Scientist: An arginine sits among valines and tyrosines on the strands of our target, a cupin domain from Actinomycetes.

The target reads: MRHFVSESAESYVVGEVDVARWEQFGLGDVMPFNAMWYTVPPGVSSPRDCHPELELSVVISGTAAVETGGTITEVAKGSCFLLDSEEAHVIHNRSTDEPVMVFTTYWMPLGSTPDAVVAGEGTR

The starting nanobody, numbered sequentially, reads: EVQLLESGGGLVQPGGSLRLSCAASGRYVSSYYMGWFRQAPGKGREFVATITWNGESTYYGDSVKGRFTISRDNSKNTAYLQMNSLRAEDTAVYYCAAERGPFPNTDNPKAFQYWGQGTQVTVSS

Structure prediction before any mutation:
């Protein structure tokens, strides 16, 4: 069993959002998806983001106001949200005094083709 | 795993131009943000430029805005840095870097997962 603590993880800031990627734990050979924690301070909105990976997130604390497709959905502590591939989004924290902390897993769409795949010479 | 190979460095006179290339190979390389950092002797790595995975947005360090242009060709898995109006202060080793996933950091080297070996650019009369 391995144990991971968000408070001691290395992190960096993107538009005031504190992001801690799980790549720092070296799990790439056992975990077929990626993960991170992120924290949005009170009154802050994340930069607009759009990426090919799907995201499944759970709100650990606070309430995330998730903007996509011109709609904002409030996602409370303990609730989850899924962002589809290339679904542009902003994560808002509308609270004046409480941070939003989220745990996210993300992965490439099913059936996506890796770049630089060499067709099967050496099938023996 | 992703491998990055820089080319195009060299010696150039002040006011001259160079184009750096970074060839990427590996899994999902067309889904990576590509960036350039540089390191002059005795200094830390300085952010130069970043381009989004789909090429739609570019970001530049203040010292290079208006002179440098980042671009990419995903059919070749290659990022480019066009450097114009070069100055002595641009002398450095230039590193290609790549990151993937949500919340990419355009200016923090800690966010970048893969790095090239670097190519030397020297601006001198």
């Amino acid at each position: 069993m391995r144990h991971f603590v968000s408070e001691s993880a290395e992190s960096y800031v993107v538009g005031e959002v504190d992001v801690a990627r799980w790549e720092q734990f070296g799990l790439g050979d056992v975990m077929p998806f990626n993960a991170m924690w992120y924290t949005v301070p009170p009154g802050v909105s994340s930069p607009r983001d759009c990426h090919p990976e799907l995201e499944l997130s759970v709100v650990i604390s606070g309430t995330a106001a998730v903007e996509t497709g011109g709609t904002i959905t409030e996602v409370a502590k303990g609730s989850c949200f899924l962002l589809d591939s290339e679904e542009a989004h902003v994560i808002h924290n509308r609270s004046t005094d409480e941070p939003v902390m989220v745990f996210t897993t993300y992965w490439m769409p099913l059936g996506s083709t890796p770049d630089a795949v060499v067709a099967g010479e050496g099938t023996r | 795993e992703v491998q990055l190979l820089e080319s195009g460095g060299g010696l150039v006179q002040p006011g001259g131009s160079l184009r750096l290339s970074c060839a990427a190979s590996g899994r999902y390389v067309s889904s990576y943000y590509m960036g350039w950092f540089r390191q002059a002797p005795g200094k830390g790595r300085e952010f130069v430029a970043t381009i989004t995975w789909n090429g739609e947005s570019t970001y530049y360090g203040d010292s290079v805005k208006g002179r440098f242009t980042i671009s990419r060709d995903n059919s070749k898995n290659t990022a480019y840095l066009q450097m114009n109006s070069l100055r002595a202060e641009d002398t450095a080793v230039y590193y290609c870097a790549a990151e993937r996933g949500p919340f990419p950091n355009t200016d923090n080297p800690k966010a970048f997962q893969y790095w090239g070996q670097g190519t030397q650019v020297t601006v001198s009369s």

Colleague: All structures and binding effects here are computed, not measured. Replaced residues are the binder's, and whatever they touch is the target's.

Scientist: The first trial is N105D+A111H, in CDR3. N105 touches V14 and hydrogen-bonds to V13's backbone; A111 rests on Y12.

Colleague: That is a predicted gain, and becomes the running best. Both new residues touch Y12, so fuller coverage of its ring may help.

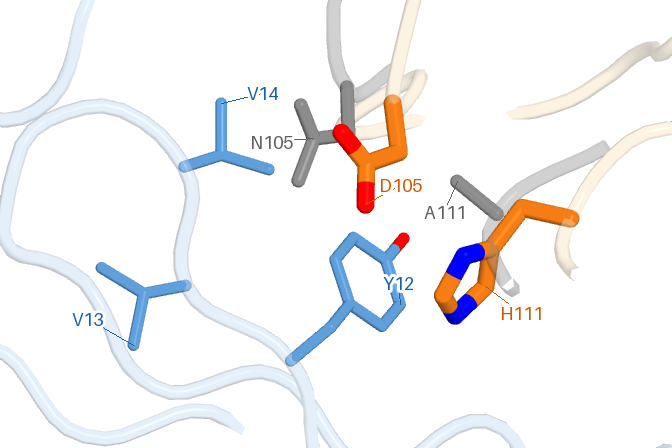
N105D+A111H near target Y12, V13 and V14, with old side chains gray, new ones orange and target residues blue. Each close-up shows one of several predicted models, with close polar atoms joined by dashes; the description keeps to bonds found in a majority of the models.

Scientist: And Y28K+S31R+F103I? In CDR1, Y28 touches M108 and S112, and S31 touches M108. F103 fills a pocket of V14, V17, V19, M36 and Y38.

Colleague: Predicted affinity falls sharply. No reliable pose emerges, so the cause stays open.

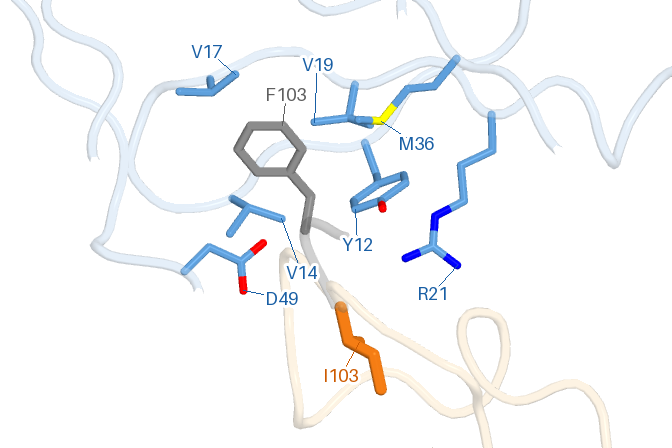
F103I, laid onto the earlier pose, near target V14, V19 and M36.

Scientist: What about F103M+H111D, replacing that pocket ring and the histidine on Y12?

Colleague: It is predicted to bind worse. The pose shifts, M103 misses V14 and V17, and D111 only grazes Y12. Either lost ring could matter.

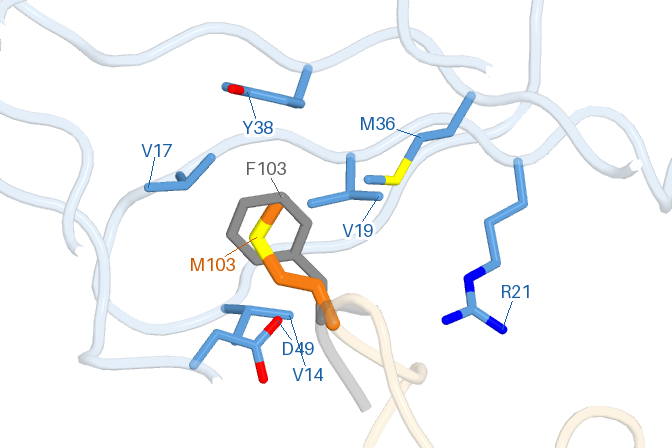
F103M near target V14, V17 and V19.

Scientist: Take S31R+P102L+F103V. Besides S31 on M108 and F103 in its pocket, this changes P102, which lies against M36, H51, E55 and Y106.

Colleague: A large predicted loss, with no trustworthy pose. Leucine and valine may fit the pocket poorly, but S31R could also contribute.

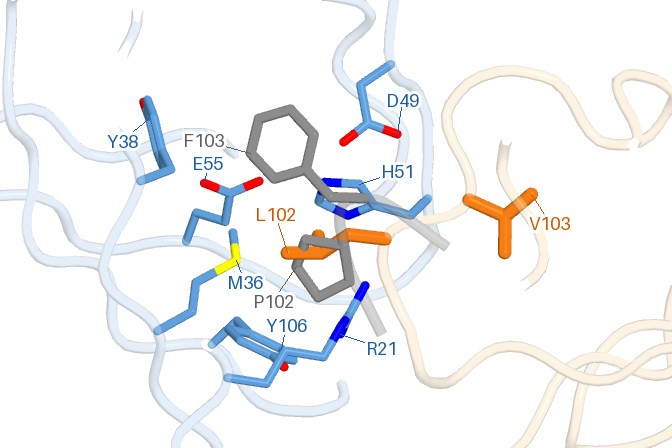
P102L+F103V near target M36, Y38 and H51.

Scientist: How about E56D+E99Q+D105L? E56 in CDR2 has no stable contact, E99 grazes R21, and D105 touches Y12.

Colleague: Predicted affinity rises, and all three enter the running best. In a shifted pose, D56 and Q99 lack steady contacts, while L105 lies on Y12. Leucine plausibly suits that aromatic surface better than a charge, though it is not tested alone.

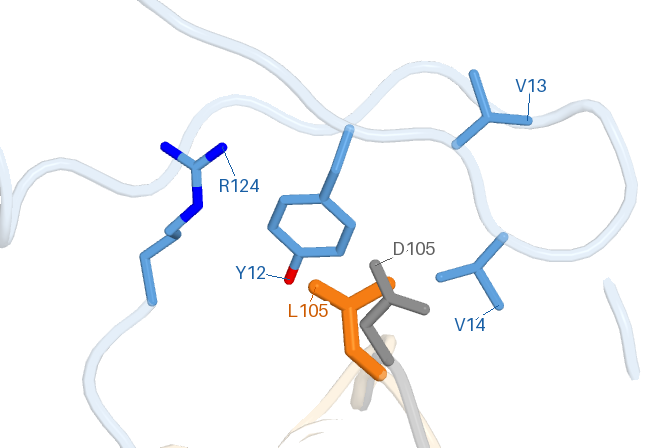
D105L near target Y12 and V14.

Scientist: Next is Y28N+S31L+P104M. Y28 now covers P52, E86, M108 and P109; S31 hydrogen-bonds to E86; P104 brushes V14, R21 and D49.

Colleague: This is predicted to weaken binding greatly. The binder shifts, N28 loses its hold, and L31 touches P52 and E86 without the hydrogen bond. M104 reaching R21 apparently cannot compensate.

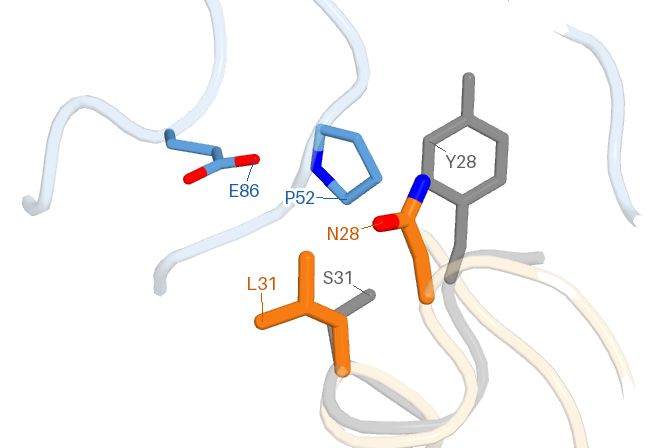
S31L+Y28N near target P52 and E86, with the old binder laid onto the new pose.

Scientist: And R100N+N108A+H111W? R100 forms a salt bridge with E53, N108 has no steady partner, and H111 rests on Y12.

Colleague: It is far inferior by the score. The pose moves and W111 touches more of the target, but N100 offers E53 only a hydrogen bond. Losing the charge pair is a likely cost.

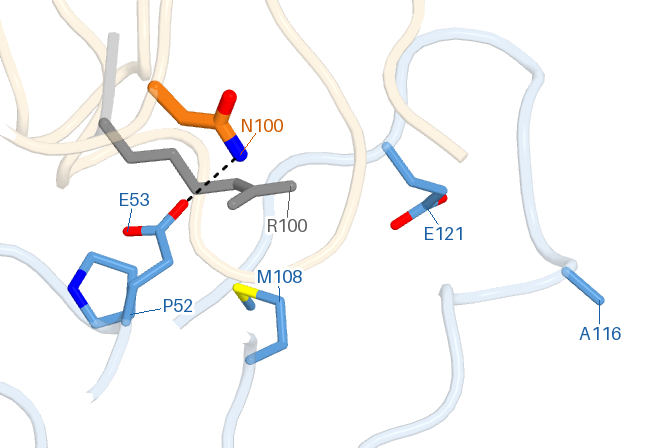
R100N near target P52, E53 and M108.

Scientist: What of T52S+P104S? T52 makes no lasting contact, and P104 skims V14, R21 and D49.

Colleague: A predicted loss. S104 hardly reaches R21, and the shifted pose costs binder F103 its backbone hydrogen bond to Y12. T52 might support the loops indirectly.

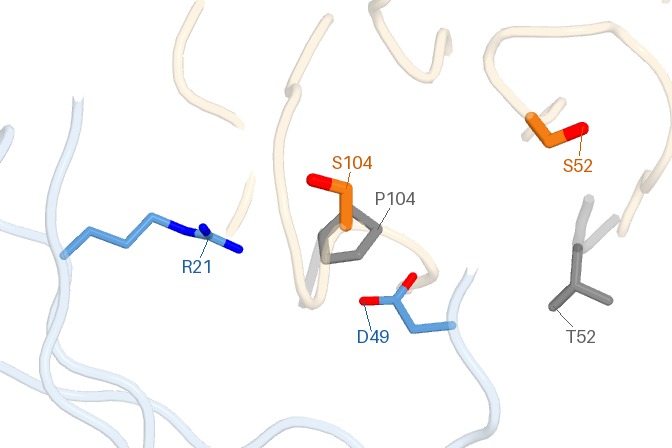
P104S+T52S near target R21 and D49.

Scientist: Then N54D+P104S+T106P, changing the same proline? N54 grazes R48, and T106 has no steady partner.

Colleague: This is predicted to strengthen binding and becomes the running best. S104 now hydrogen-bonds to R21, and binder Y114 to D115. D54 and P106 make no steady contacts, though proline may stiffen CDR3. Since P104S appears in both a loss and a gain, context seems to matter.

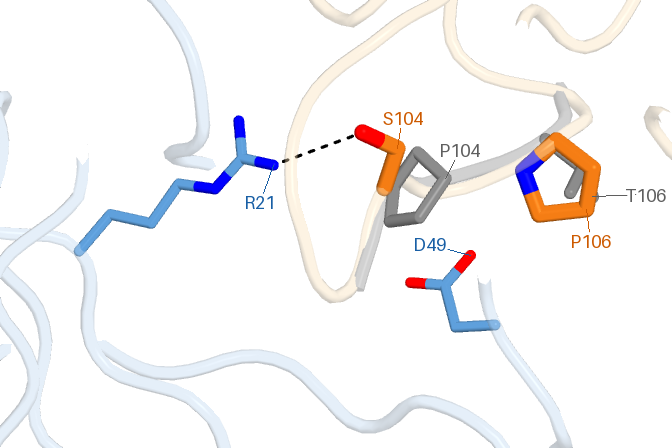
P104S+T106P near target R21 and D49.

Scientist: Consider Y33R+F103I+Q113K. Y33 hydrogen-bonds to D49, F103 fills the pocket, and Q113 has no stable contact.

Colleague: Predicted affinity drops steeply. R33 forms a salt bridge with D49, but I103 loses V17, M36, Y38 and S46. An underfilled pocket probably outweighs the new charge pair.

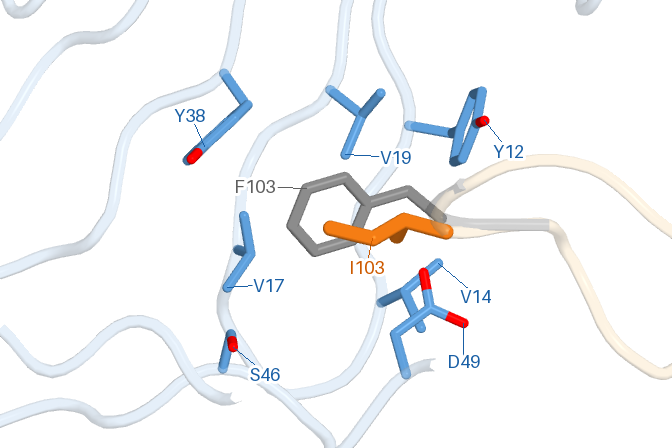
F103I near target V14, V17, V19 and Y38.

Scientist: And W53D+F103L+L105I? W53 lies along R48, D49 and C50, F103 is in the pocket, and L105 touches Y12, V14 and R124.

Colleague: It is predicted to bind much worse, in a different pose. D53 disengages, L103 misses V17 and S46, and I105 keeps only V14. Reduced packing at all three sites may be responsible.

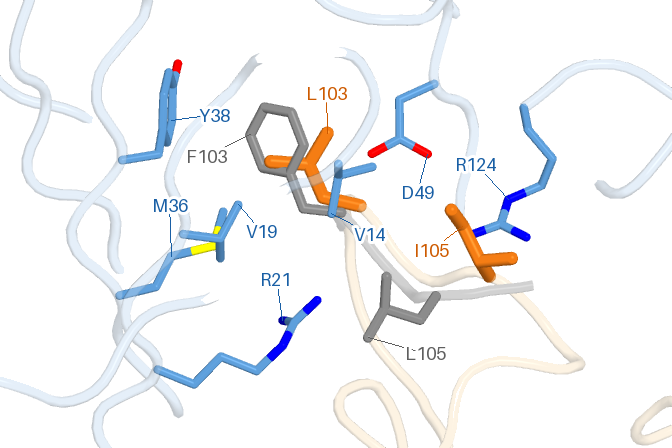
F103L+L105I near target V14, V19 and R124.

Scientist: How does R27S+S31Q+P102K fare? R27 grazes G111, S31 touches H51 and E86, and P102 sits against M36, H51, E55 and Y106.

Colleague: A heavy predicted loss, without a dependable pose. Lysine may be too long for the proline's niche, but that is conjecture.

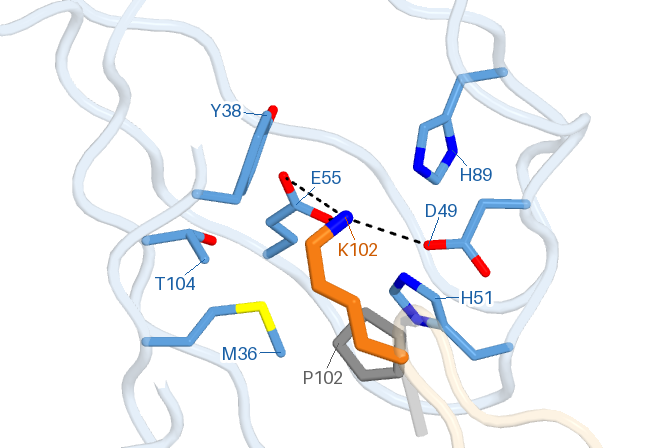
P102K near target M36, H51 and E55.

Scientist: What about R100I+G101S+Y114K? R100 pairs with E53 and D115, G101's backbone bonds to E53, and Y114 hydrogen-bonds to D115.

Colleague: It is predicted to weaken binding markedly. K114 gains a salt bridge to D115, but I100 keeps only P52 and S101 loses the backbone bond. Those acidic residues seem to favor arginine at 100.

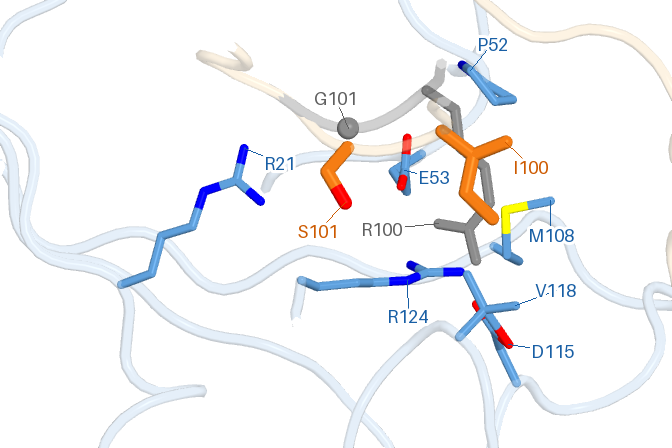
R100I+G101S near target P52, E53 and D115.

Scientist: And Y33W+F103K, changing D49's hydrogen-bond partner and the pocket ring?

Colleague: Predicted affinity falls a long way. The pose shifts, W33 loses D49, and K103 misses V14, V17 and S46. Burying a charge among hydrophobic residues is probably costly.

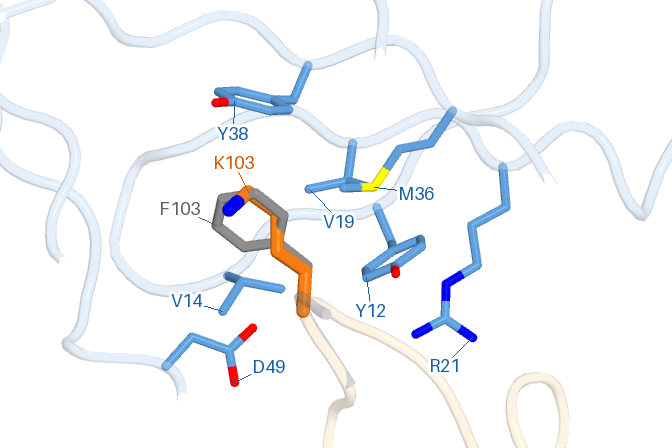
F103K near target V19, M36 and Y38.

Scientist: Take Y28W+S30H+H111Q. Y28 covers P52, E86 and P109, S30 brushes E86, and H111 rests on Y12.

Colleague: By the score, it is far inferior. Yet W28 adds M108, H30 hydrogen-bonds to E86, and Q111 trades Y12 for a bond to R21. Binder S31 and Y33 lose contacts, perhaps displaced by the bulkier residues; the contacts alone don't settle it.

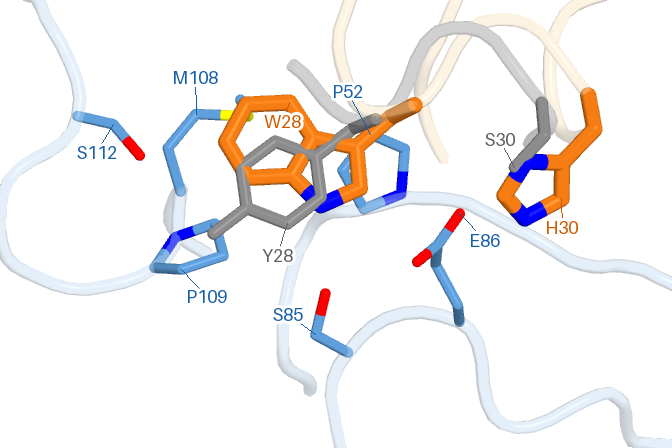
Y28W+S30H near target P52, E86 and M108.

Scientist: And R27M+S31P+F103L? R27 skims G111, S31 touches H51 and E86, and F103 occupies the pocket.

Colleague: Another large predicted loss. The pose shifts, M27 and P31 make no steady contact, and binder Y28 loses its patch. Proline may distort CDR1, while L103 misses V14, V17 and S46.

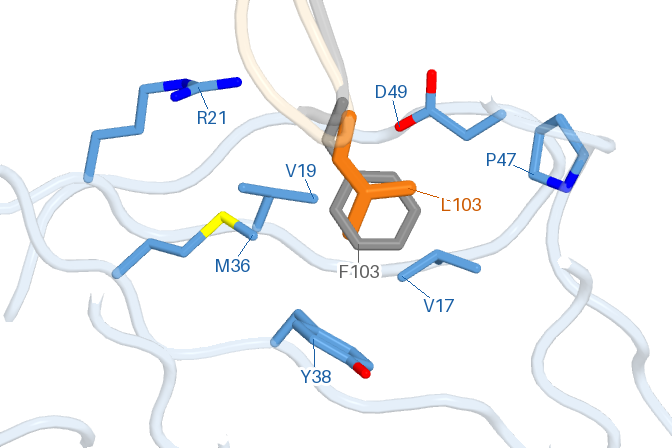
F103L near target V17, V19 and M36.

Scientist: Which design is best overall?

Colleague: The one carrying N54D+E56D+E99Q+P104S+N105L+T106P+A111H. It is predicted to bind far better than the start, with a confidently modelled interface.

Its sequence is: EVQLLESGGGLVQPGGSLRLSCAASGRYVSSYYMGWFRQAPGKGREFVATITWDGDSTYYGDSVKGRFTISRDNSKNTAYLQMNSLRAEDTAVYYCAAQRGPFSLPDNPKHFQYWGQGTQVTVSS

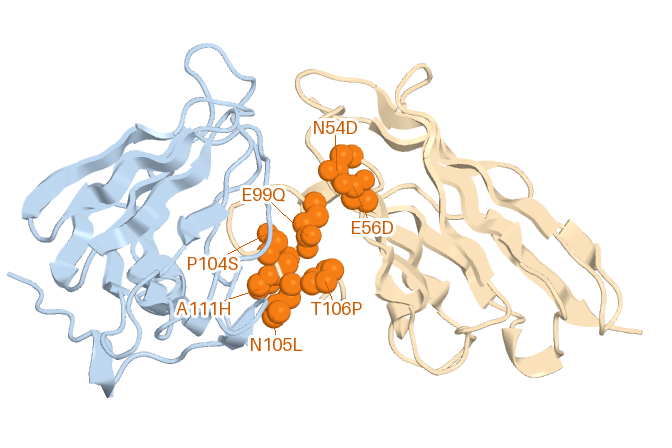
The whole final complex, target pale blue and binder pale orange, with side chains that differ from the start as orange spheres.

Scientist: So what does this target want?

Colleague: The predictions favor a CDR3 anchor: phenylalanine at 103 in the hydrophobic pocket, proline at 102 beside it, glycine at 101, and arginine at 100 for target E53 and D115. Around it, they favor leucine at 105 and histidine at 111 on target Y12, and hydroxyls at 104 and 114 for target R21 and D115. In the other loops, they favor tyrosines at 28 and 33, a small serine at 31, and tryptophan at 53.

Because replacements come in groups, each preference is an inference. Still, the predictions argue against aliphatic or charged residues at 103, removing the charge at 100, and trading established packing for a new polar contact.